Sequential edits to a nanobody against a Coriobacteriia acylphosphatase

The target is an acylphosphatase from Coriobacteriia, of which the sequence shown may be a single domain.

Target sequence: MFWRRGERRQAAAAESIADLIREARGGGSPEPEPVAPTTDADGNLILRRRYRYVGEVQGVGFRWTSQRIAEELGLTGWVRNEDDGSVTLVLQGSQDQLGAFATRLAETLARYARYTVADRVDEPPVASETDFRVRY

Starting nanobody, numbered sequentially along the chain: DVQLQASGGGSVQAGGSLRLSCVASQNLVRIMLMGWYRQVPGSQRERVALIDGSDTKYAGSVEGRFTISRDNAKNSIYLQMNNLKPEDSAVYYCRAFYRGDYWGQGTQVTVSS

The predicted pose of the binder on its target:
């Protein structure tokens, strides 16, 4: 509950009607797969999320701010400017780290840039990923 | 590497109060994401409270009764637990995220009816 409200706000604008219908119809398919949490060696739940940020996101220090915050928090992933002016951000870590990332990013950039998350997609974790990189 | 030392657990009657402390080995509490978690035997660790700068968040079951705080000069965080209930009995752990993920040793809290 406490953390899930933050996630709902971040994700709400991005889902398509086709995705929602597919989820609903999946409930009538074969027996639901058990949802086993992916955890690290210490038992922490590990999540991987891909975000598409739109708005004033290029030329405002978004990528370098993202790298600094991710490294400080211990998140892995990557960030890239896209040709259409958006920024793709992939983050991997715990729900608490992901929430703190969103907060710190907003606190750092809110006075200088307006942006929103256009898309959020959950991905399978990548166990071999050990750093956060800026891609080109 | 961050080392964390938690203390302040103990036994109290329902309705009582306790204050947990967690001291970090480095003067980094100002910039770390930190929190308190608890675990009852046979269950997964439950998130209780988080602090990041002045931003605080709480589990619904403790909101209004527990307060997380930070003292940068003492390089510590605290959990003030008021109006304690038997359901709050658990081992409490502090946790920090700073270029990694670090746990303190637990401190037992026991609340009697």
């Amino acid at each position: 509950m406490f953390w899930r409200r933050g996630e709902r706000r971040q994700a709400a604008a991005a889902e398509s009607i086709a995705d929602l219908i597919r989820e609903a119809r999946g409930g009538g398919s074969p027996e639901p797969e058990p949802v086993a949490p992916t955890t690290d060696a210490d038992g922490n739940l590990i999540l991987r999320r891909r975000y598409r940020y739109v708005g004033e996101v290029q030329g405002v220090g978004f990528r370098w701010t993202s790298q600094r915050i991710a490294e400080e928090l211990g998140l892995t992933g990557w960030v890239r400017n896209e040709d259409d002016g958006s920024v793709t951000l992939v983050l991997q870590g715990s729900q608490d780290q992901l929430g703190a990332f969103a907060t710190r990013l907003a606190e750092t950039l809110a006075r200088y840039a307006r942006y929103t998350v256009a898309d959020r997609v959950d991905e399978p974790p990548v166990a071999s990923e050990t750093d956060f990189r800026v891609r080109y | 590497d961050v080392q964390l030392q938690a203390s302040g657990g103990g036994s109290v009657q329902a309705g009582g109060s306790l204050r947990l402390s967690c001291v970090a080995s480095q003067n980094l509490v100002r910039i770390m994401l930190m929190g308190w978690y608890r675990q009852v035997p046979g269950s997964q660790r439950e998130r209780v409270a988080l602090i990041d700068g002045s931003d605080t968040k709480y589990a619904g079951s403790v909101e209004g009764r527990f307060t997380i705080s930070r003292d940068n000069a003492k390089n510590s965080i605290y959990l003030q637990m008021n109006n304690l209930k038997p359901e709050d009995s658990a081992v409490y752990y502090c946790r920090a995220f700073y270029r990694g993920d670090y746990w303190g040793q637990g401190t037992q809290v026991t609340v009697s009816s």

All structures and effects described here are computed, not measured: they come from predicted complexes judged at the binding interface.

1. The starting design is the reference for the first edit, I31P, in CDR1. In the I31P variant, the binder's predicted hold on the target is stronger, and this mutant becomes the reference. I31 makes a backbone hydrogen bond to target R104, whereas P31 only grazes that residue. The contacts therefore do not explain the gain; proline's stiffness may steady the loop, but that is an inference.

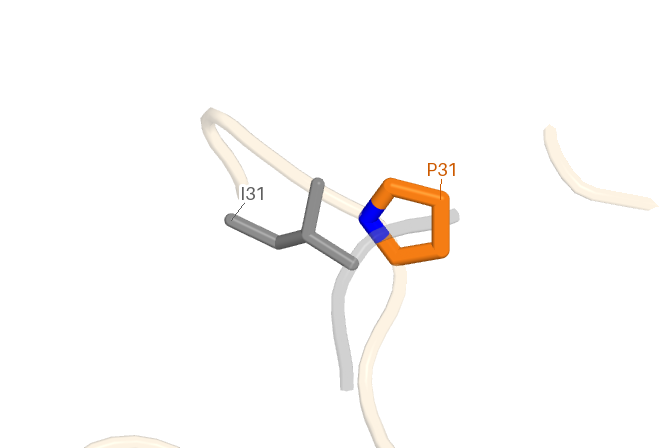
Close-up of I31P, with the old side chain in gray and the new one in orange; target residues would be blue, but none is close enough to be drawn. Each close-up shows one of several predicted models, with close polar atoms joined by dashes; the description keeps to bonds found in a majority of the models.

2. The next edit is R95G, in CDR3. The binder bearing R95G is predicted to stick to the target far worse than the reference, which stays in place. R95 lies loosely against target N44, S94 and D96. With G95 the model no longer places the binder with confidence. Glycine removes a long, positively charged side chain near the acidic D96, a plausible cause of the loss.

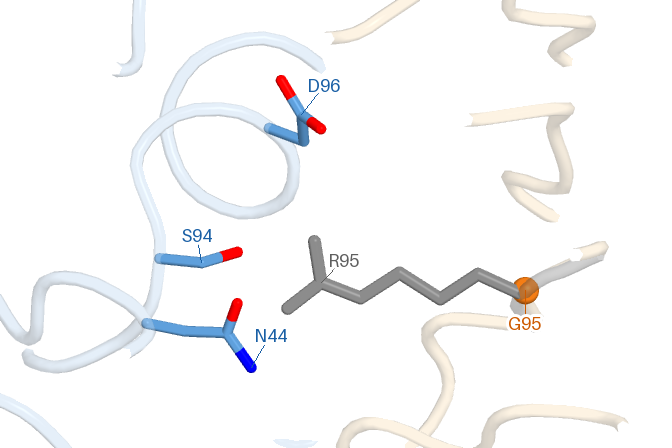
Close-up of R95G, laid onto the earlier design's pose, with target residues N44, S94 and D96.

3. Two neighboring CDR3 edits are made together, F97H/Y98N. Modeling suggests that, upon F97H/Y98N, the binder loses much of its affinity for the target, and the reference is kept. F97 rests against target D96 and Q97, while Y98 lightly meets E72 and L73. Neither replacement has a reliable position. The pair gives up hydrophobic surface, which may be harmful, but this mutant cannot divide the loss between the two edits.

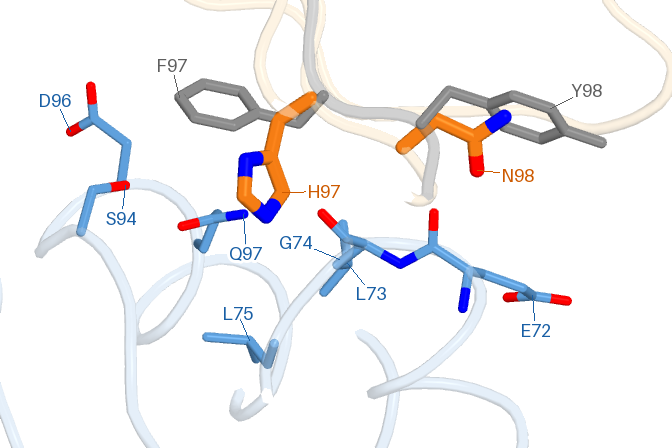
Close-up of F97H/Y98N, laid onto the earlier design's pose, with target residues E72, L73, G74, L75, S94, D96 and Q97.

4. Further along CDR3, the edit is G100A. Carrying G100A, the binder forms a predicted interaction with the target that is far weaker than that of the reference, so the edit is dropped. The binder's G100 sits lightly against target L73, G74 and Q97; with alanine, the placement of the binder becomes uncertain. The edit adds only a methyl group, so the likeliest reading is that space is tight here.

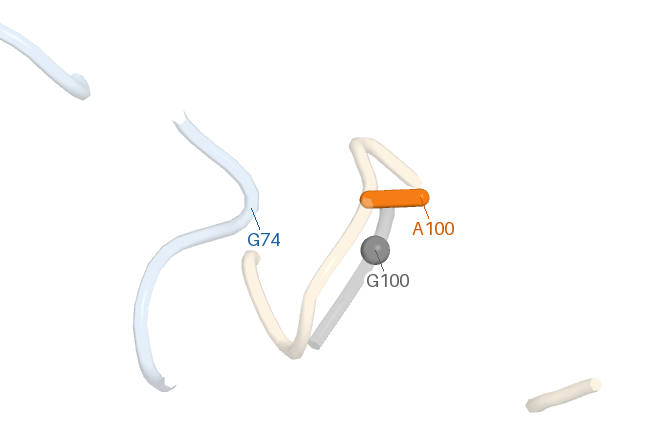
Close-up of G100A, with target residue G74.

5. At the end of CDR3, the edit is D101S. In the D101S variant, the binder's predicted hold on the target is stronger, and the mutant becomes the new reference. D101 lies close to target D40, placing two negative charges near each other. S101 has no lasting contact with the target. Relief of that repulsion probably accounts for the gain, since serine is uncharged and forms no replacement bond.

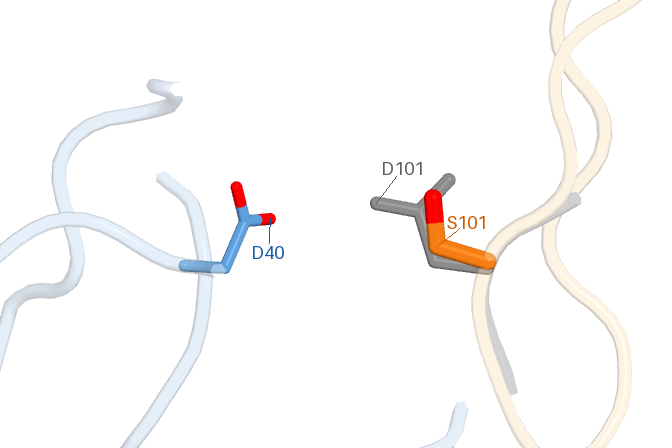
Close-up of D101S, with target residue D40.

6. Two CDR2 edits are combined, L50F/Y58F. The binder bearing L50F/Y58F is predicted to stick to the target far worse than the reference, which remains unchanged. L50 lies against target W3 and D96; F50 keeps only D96. Residue 58 has no lasting contact before or after. The binder also shifts, bringing L33 against D96 and moving D55 away from the like-charged E107. The bulkier F50 may fit poorly, but the two edits are not separated.

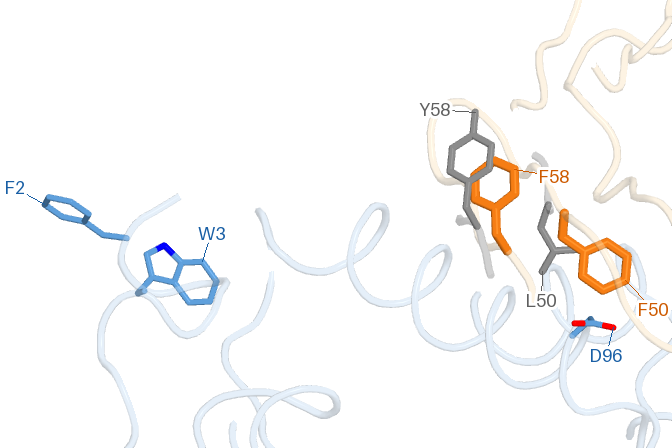
Close-up of L50F/Y58F, with target residues F2, W3 and D96.

7. F97H is now made alone. Modeling suggests that, upon F97H, the binder roughly retains its affinity for the target; the reference is not replaced. F97 lies against target D96 and Q97. H97 stays against Q97 and adds a hydrogen bond to it, and the binder's S101 also bonds to Q97. These polar contacts may offset the lost contact with D96. The large loss with F97H/Y98N therefore probably depends on Y98N, alone or in combination.

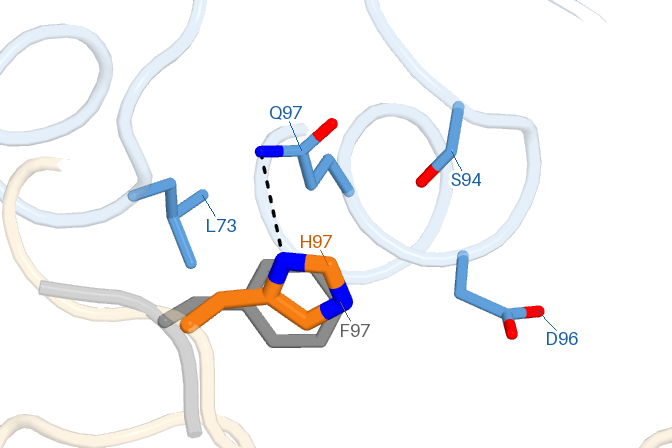
Close-up of F97H, with target residues L73, S94, D96 and Q97.

8. One CDR2 edit and one CDR3 edit are paired, D55G/R95K. Carrying D55G/R95K, the binder forms a predicted interaction with the target that is far weaker than that of the reference, which stays. D55 sits near the like-charged target E107, and R95 makes a salt bridge with target D40. The mutant has no dependable placement. Lysine keeps the positive charge and glycine removes a repulsive one, so the contacts do not explain the loss, nor can it be assigned to either edit.

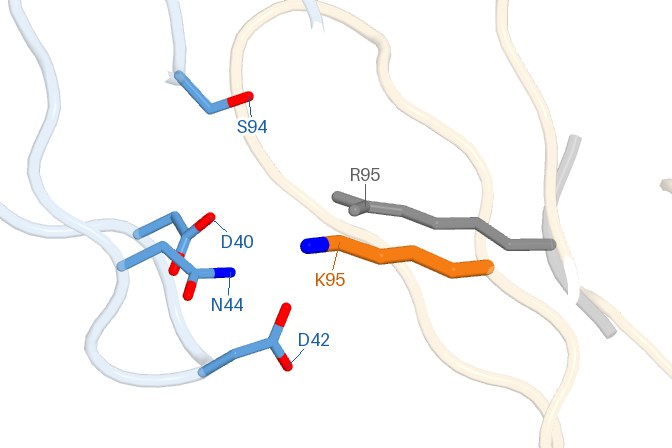
Close-up of R95K, with target residues D40, D42, N44 and S94.

9. The next edit is T56I, in CDR2. In the T56I variant, the binder's predicted hold on the target is about unchanged, and the reference is retained. T56 lightly meets target M1 and F2, while I56 has no lasting contact. The neighboring K57 also loses its contact with target W3. Since little changes overall, these contacts near the start of the target chain probably contribute little.

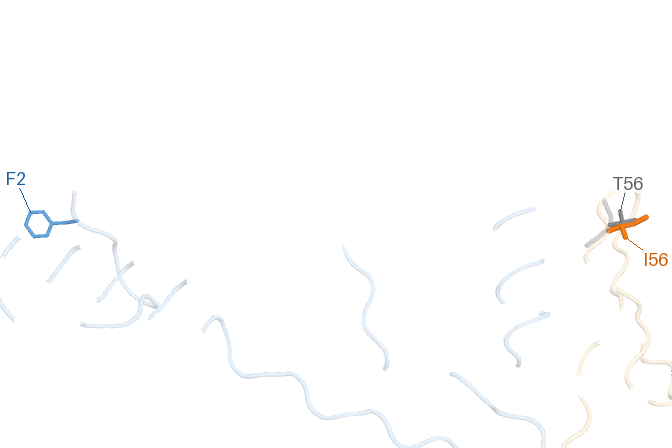
Close-up of T56I, with target residue F2.

10. An edit in CDR1 is joined to one in CDR2, R30H/K57Q. The binder bearing R30H/K57Q is predicted to stick to the target better than the reference, and it becomes the new reference. R30 loses its salt bridge with target E72, and H30 makes no lasting contact. K57 lies against target W3, whereas Q57 lies against R25. The binder shifts: L50 leaves W3, and D55 leaves the like-charged E107 to pair with R25, while R45 pairs with D42. These new salt bridges may outweigh the lost one, though the edits share the credit.

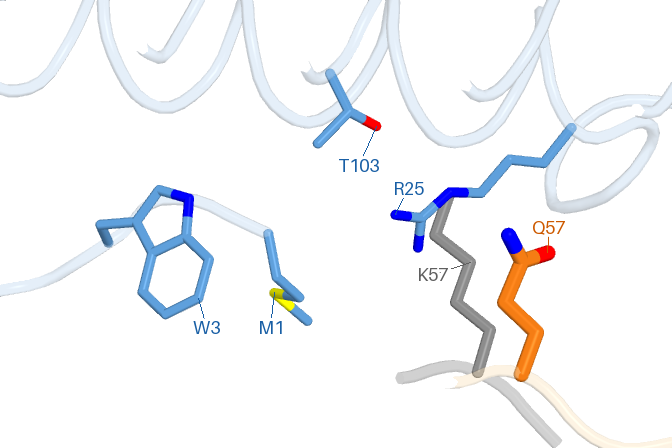
Close-up of K57Q, with target residues M1, W3, R25 and T103.

11. The following mutant changes CDR1 and CDR2 together, L33F/L50S. Modeling suggests that, upon L33F/L50S, the binder loses much of its affinity for the target, so the reference stands. L33 lies against target L73, D96 and A100, and L50 against D96. Neither new side chain is placed reliably. One leucine becomes bulkier and the other becomes small and polar; either change could disturb the packing, and the mutant does not show which matters more.

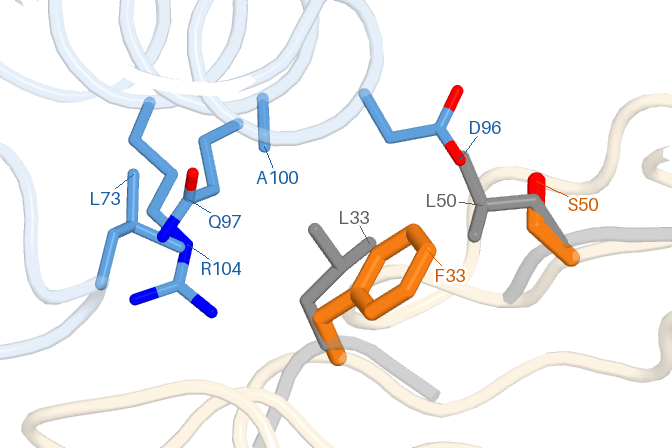
Close-up of L33F/L50S, laid onto the earlier design's pose, with target residues L73, D96, Q97, A100 and R104.

12. Two adjacent CDR1 edits follow, P31I/M32N. Carrying P31I/M32N, the binder forms a predicted interaction with the target that is far weaker than that of the reference, which is kept. In this reference, P31 makes a backbone hydrogen bond to target R104; I31 has no lasting contact. Residue 32 touches R104 lightly in both forms. The lost bond is not a sure explanation, because I31P helped earlier without showing it, and the two edits remain entangled.

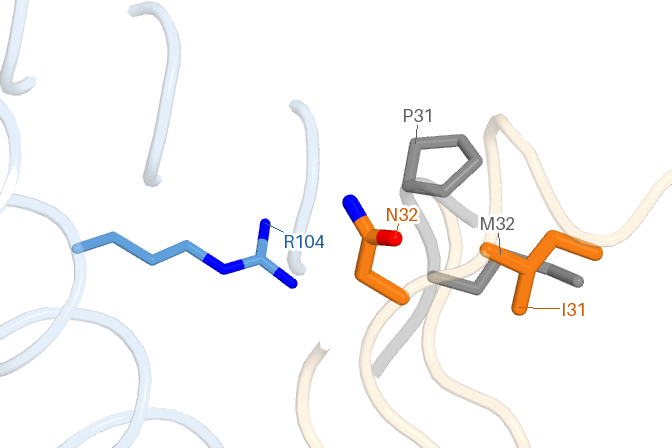
Close-up of P31I/M32N, with target residue R104.

13. Position 32 is then edited alone, as M32L. In the M32L variant, the binder's predicted hold on the target is weaker, and the reference stays. Both M32 and L32 lightly touch target R104, so the local contact hardly changes. Elsewhere, the salt bridge between the binder's R45 and target D42 disappears. That lost charge pairing may account for the decline.

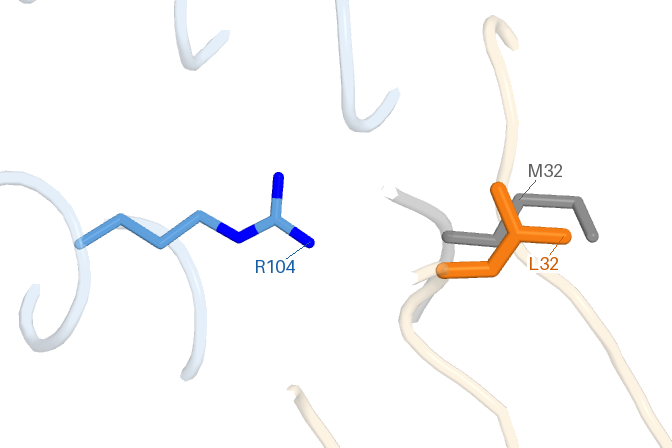
Close-up of M32L, with target residue R104.

14. CDR1 and CDR2 are edited together again, as L33I/D55A. The binder bearing L33I/D55A is predicted to stick to the target far worse than the reference, which is unchanged. L33 lies against target L73, D96 and A100, and D55 makes a salt bridge with target R25. The mutant is not confidently placed. Alanine cannot pair with R25, a likely part of the loss, but the reshaped side chain at 33 may contribute too.

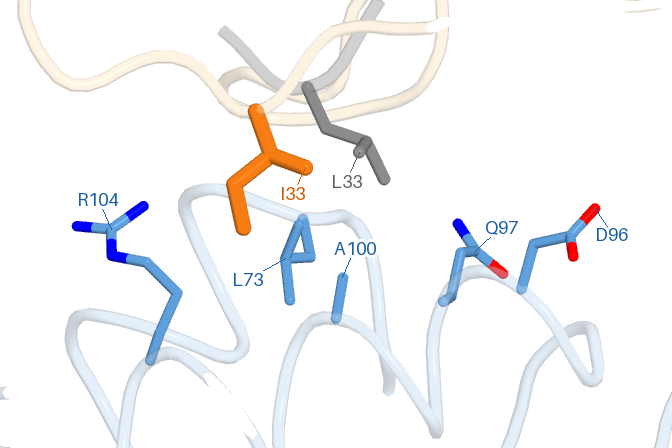
Close-up of L33I, with target residues L73, D96, Q97, A100 and R104.

15. The next edit is D52P, in CDR2. Modeling suggests that, upon D52P, the binder loses much of its affinity for the target, and the edit is not carried forward. D52 makes a salt bridge with target R104. With P52, no trustworthy placement remains. Proline has no charge to offer the arginine, which probably explains much of the loss.

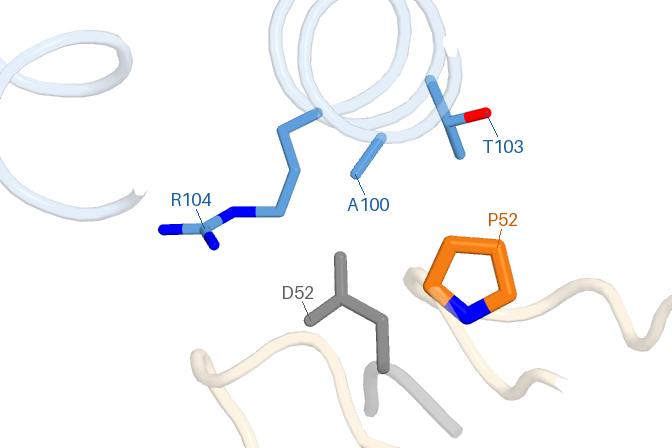
Close-up of D52P, with target residues A100, T103 and R104.

16. In CDR3, the edit is R99Y. Carrying R99Y, the binder forms a predicted interaction with the target that is far weaker than that of the reference, which stays. R99 makes a backbone-to-backbone hydrogen bond with target E72. Y99 keeps it and also lies against E71 and E72, but the distant R45–D42 salt bridge is lost. Losing positive charge beside two glutamates may also hurt, although the contacts do not fully explain so large a drop.

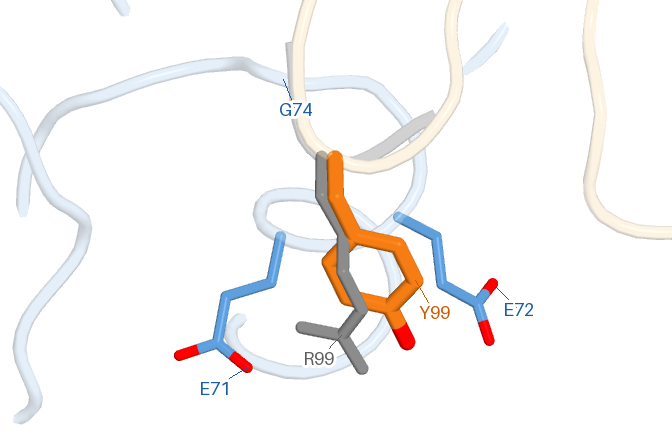
Close-up of R99Y, with target residues E71, E72 and G74.

17. Position 33 in CDR1 is edited alone, as L33T. In the L33T variant, the binder's predicted hold on the target is far weaker, and the reference is kept. L33 lies against target L73, D96 and A100, whereas T33 leaves the binder without a confident placement. Threonine is smaller and more polar than leucine, so it probably fills this partly hydrophobic site poorly.

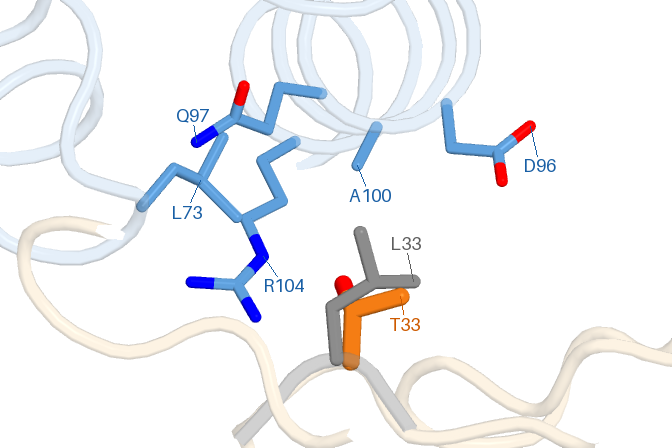
Close-up of L33T, laid onto the earlier design's pose, with target residues L73, D96, Q97, A100 and R104.

The best design overall is the R30H/K57Q mutant, which also carries I31P and D101S. Its predicted hold on the target is far stronger than that of the starting design.

Best design sequence: DVQLQASGGGSVQAGGSLRLSCVASQNLVHPMLMGWYRQVPGSQRERVALIDGSDTQYAGSVEGRFTISRDNAKNSIYLQMNNLKPEDSAVYYCRAFYRGSYWGQGTQVTVSS

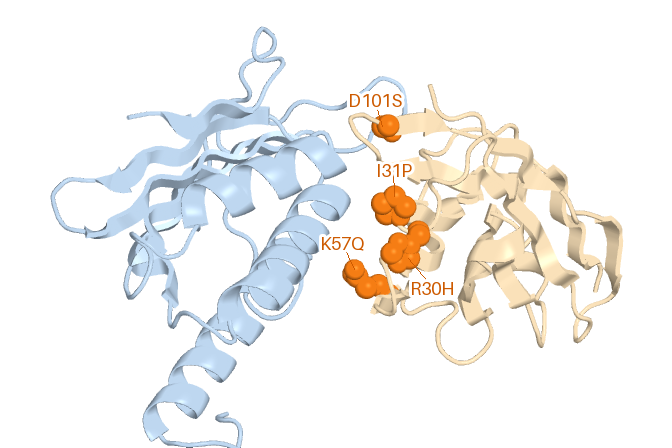
The whole final complex, with the target in pale blue, the binder in pale orange and the side chains that differ from the start as orange spheres.

The predictions favor a binder that meets this target with a small hydrophobic center surrounded by matched charges. At position 33, leucine suits target L73, D96 and A100; threonine alone is strongly disfavored, and phenylalanine and isoleucine fail in company with other edits. Leucine also seems preferable at 50, though both of its replacements were tested only in pairs.

Around this center, acidic binder residues suit the target's arginines: D52 faces R104, and D55 faces R25. The case for D52 is the clearer, since D55 was never edited alone. Basic residues suit the acidic patches. R95 pairs with D40, and its loss to glycine is costly; R45 pairs with D42; R99 lies beside E72 and does not tolerate tyrosine. Y37 and R47 both engage D96, and W103 engages D42, but none of these three was varied.

In CDR3, the predictions favor keeping glycine at 100 and avoiding a negative charge at 101, near D40. Position 97 accepts phenylalanine or histidine, while Y98 is best left alone until it is tested singly. In CDR1, proline at 31 and methionine at 32 are favored, for reasons the contacts leave partly open. H30 and Q57 are favored only as a pair. The main things to avoid are like charges facing each other, polar replacements at the leucine center and the loss of an established salt bridge without a new one to replace it.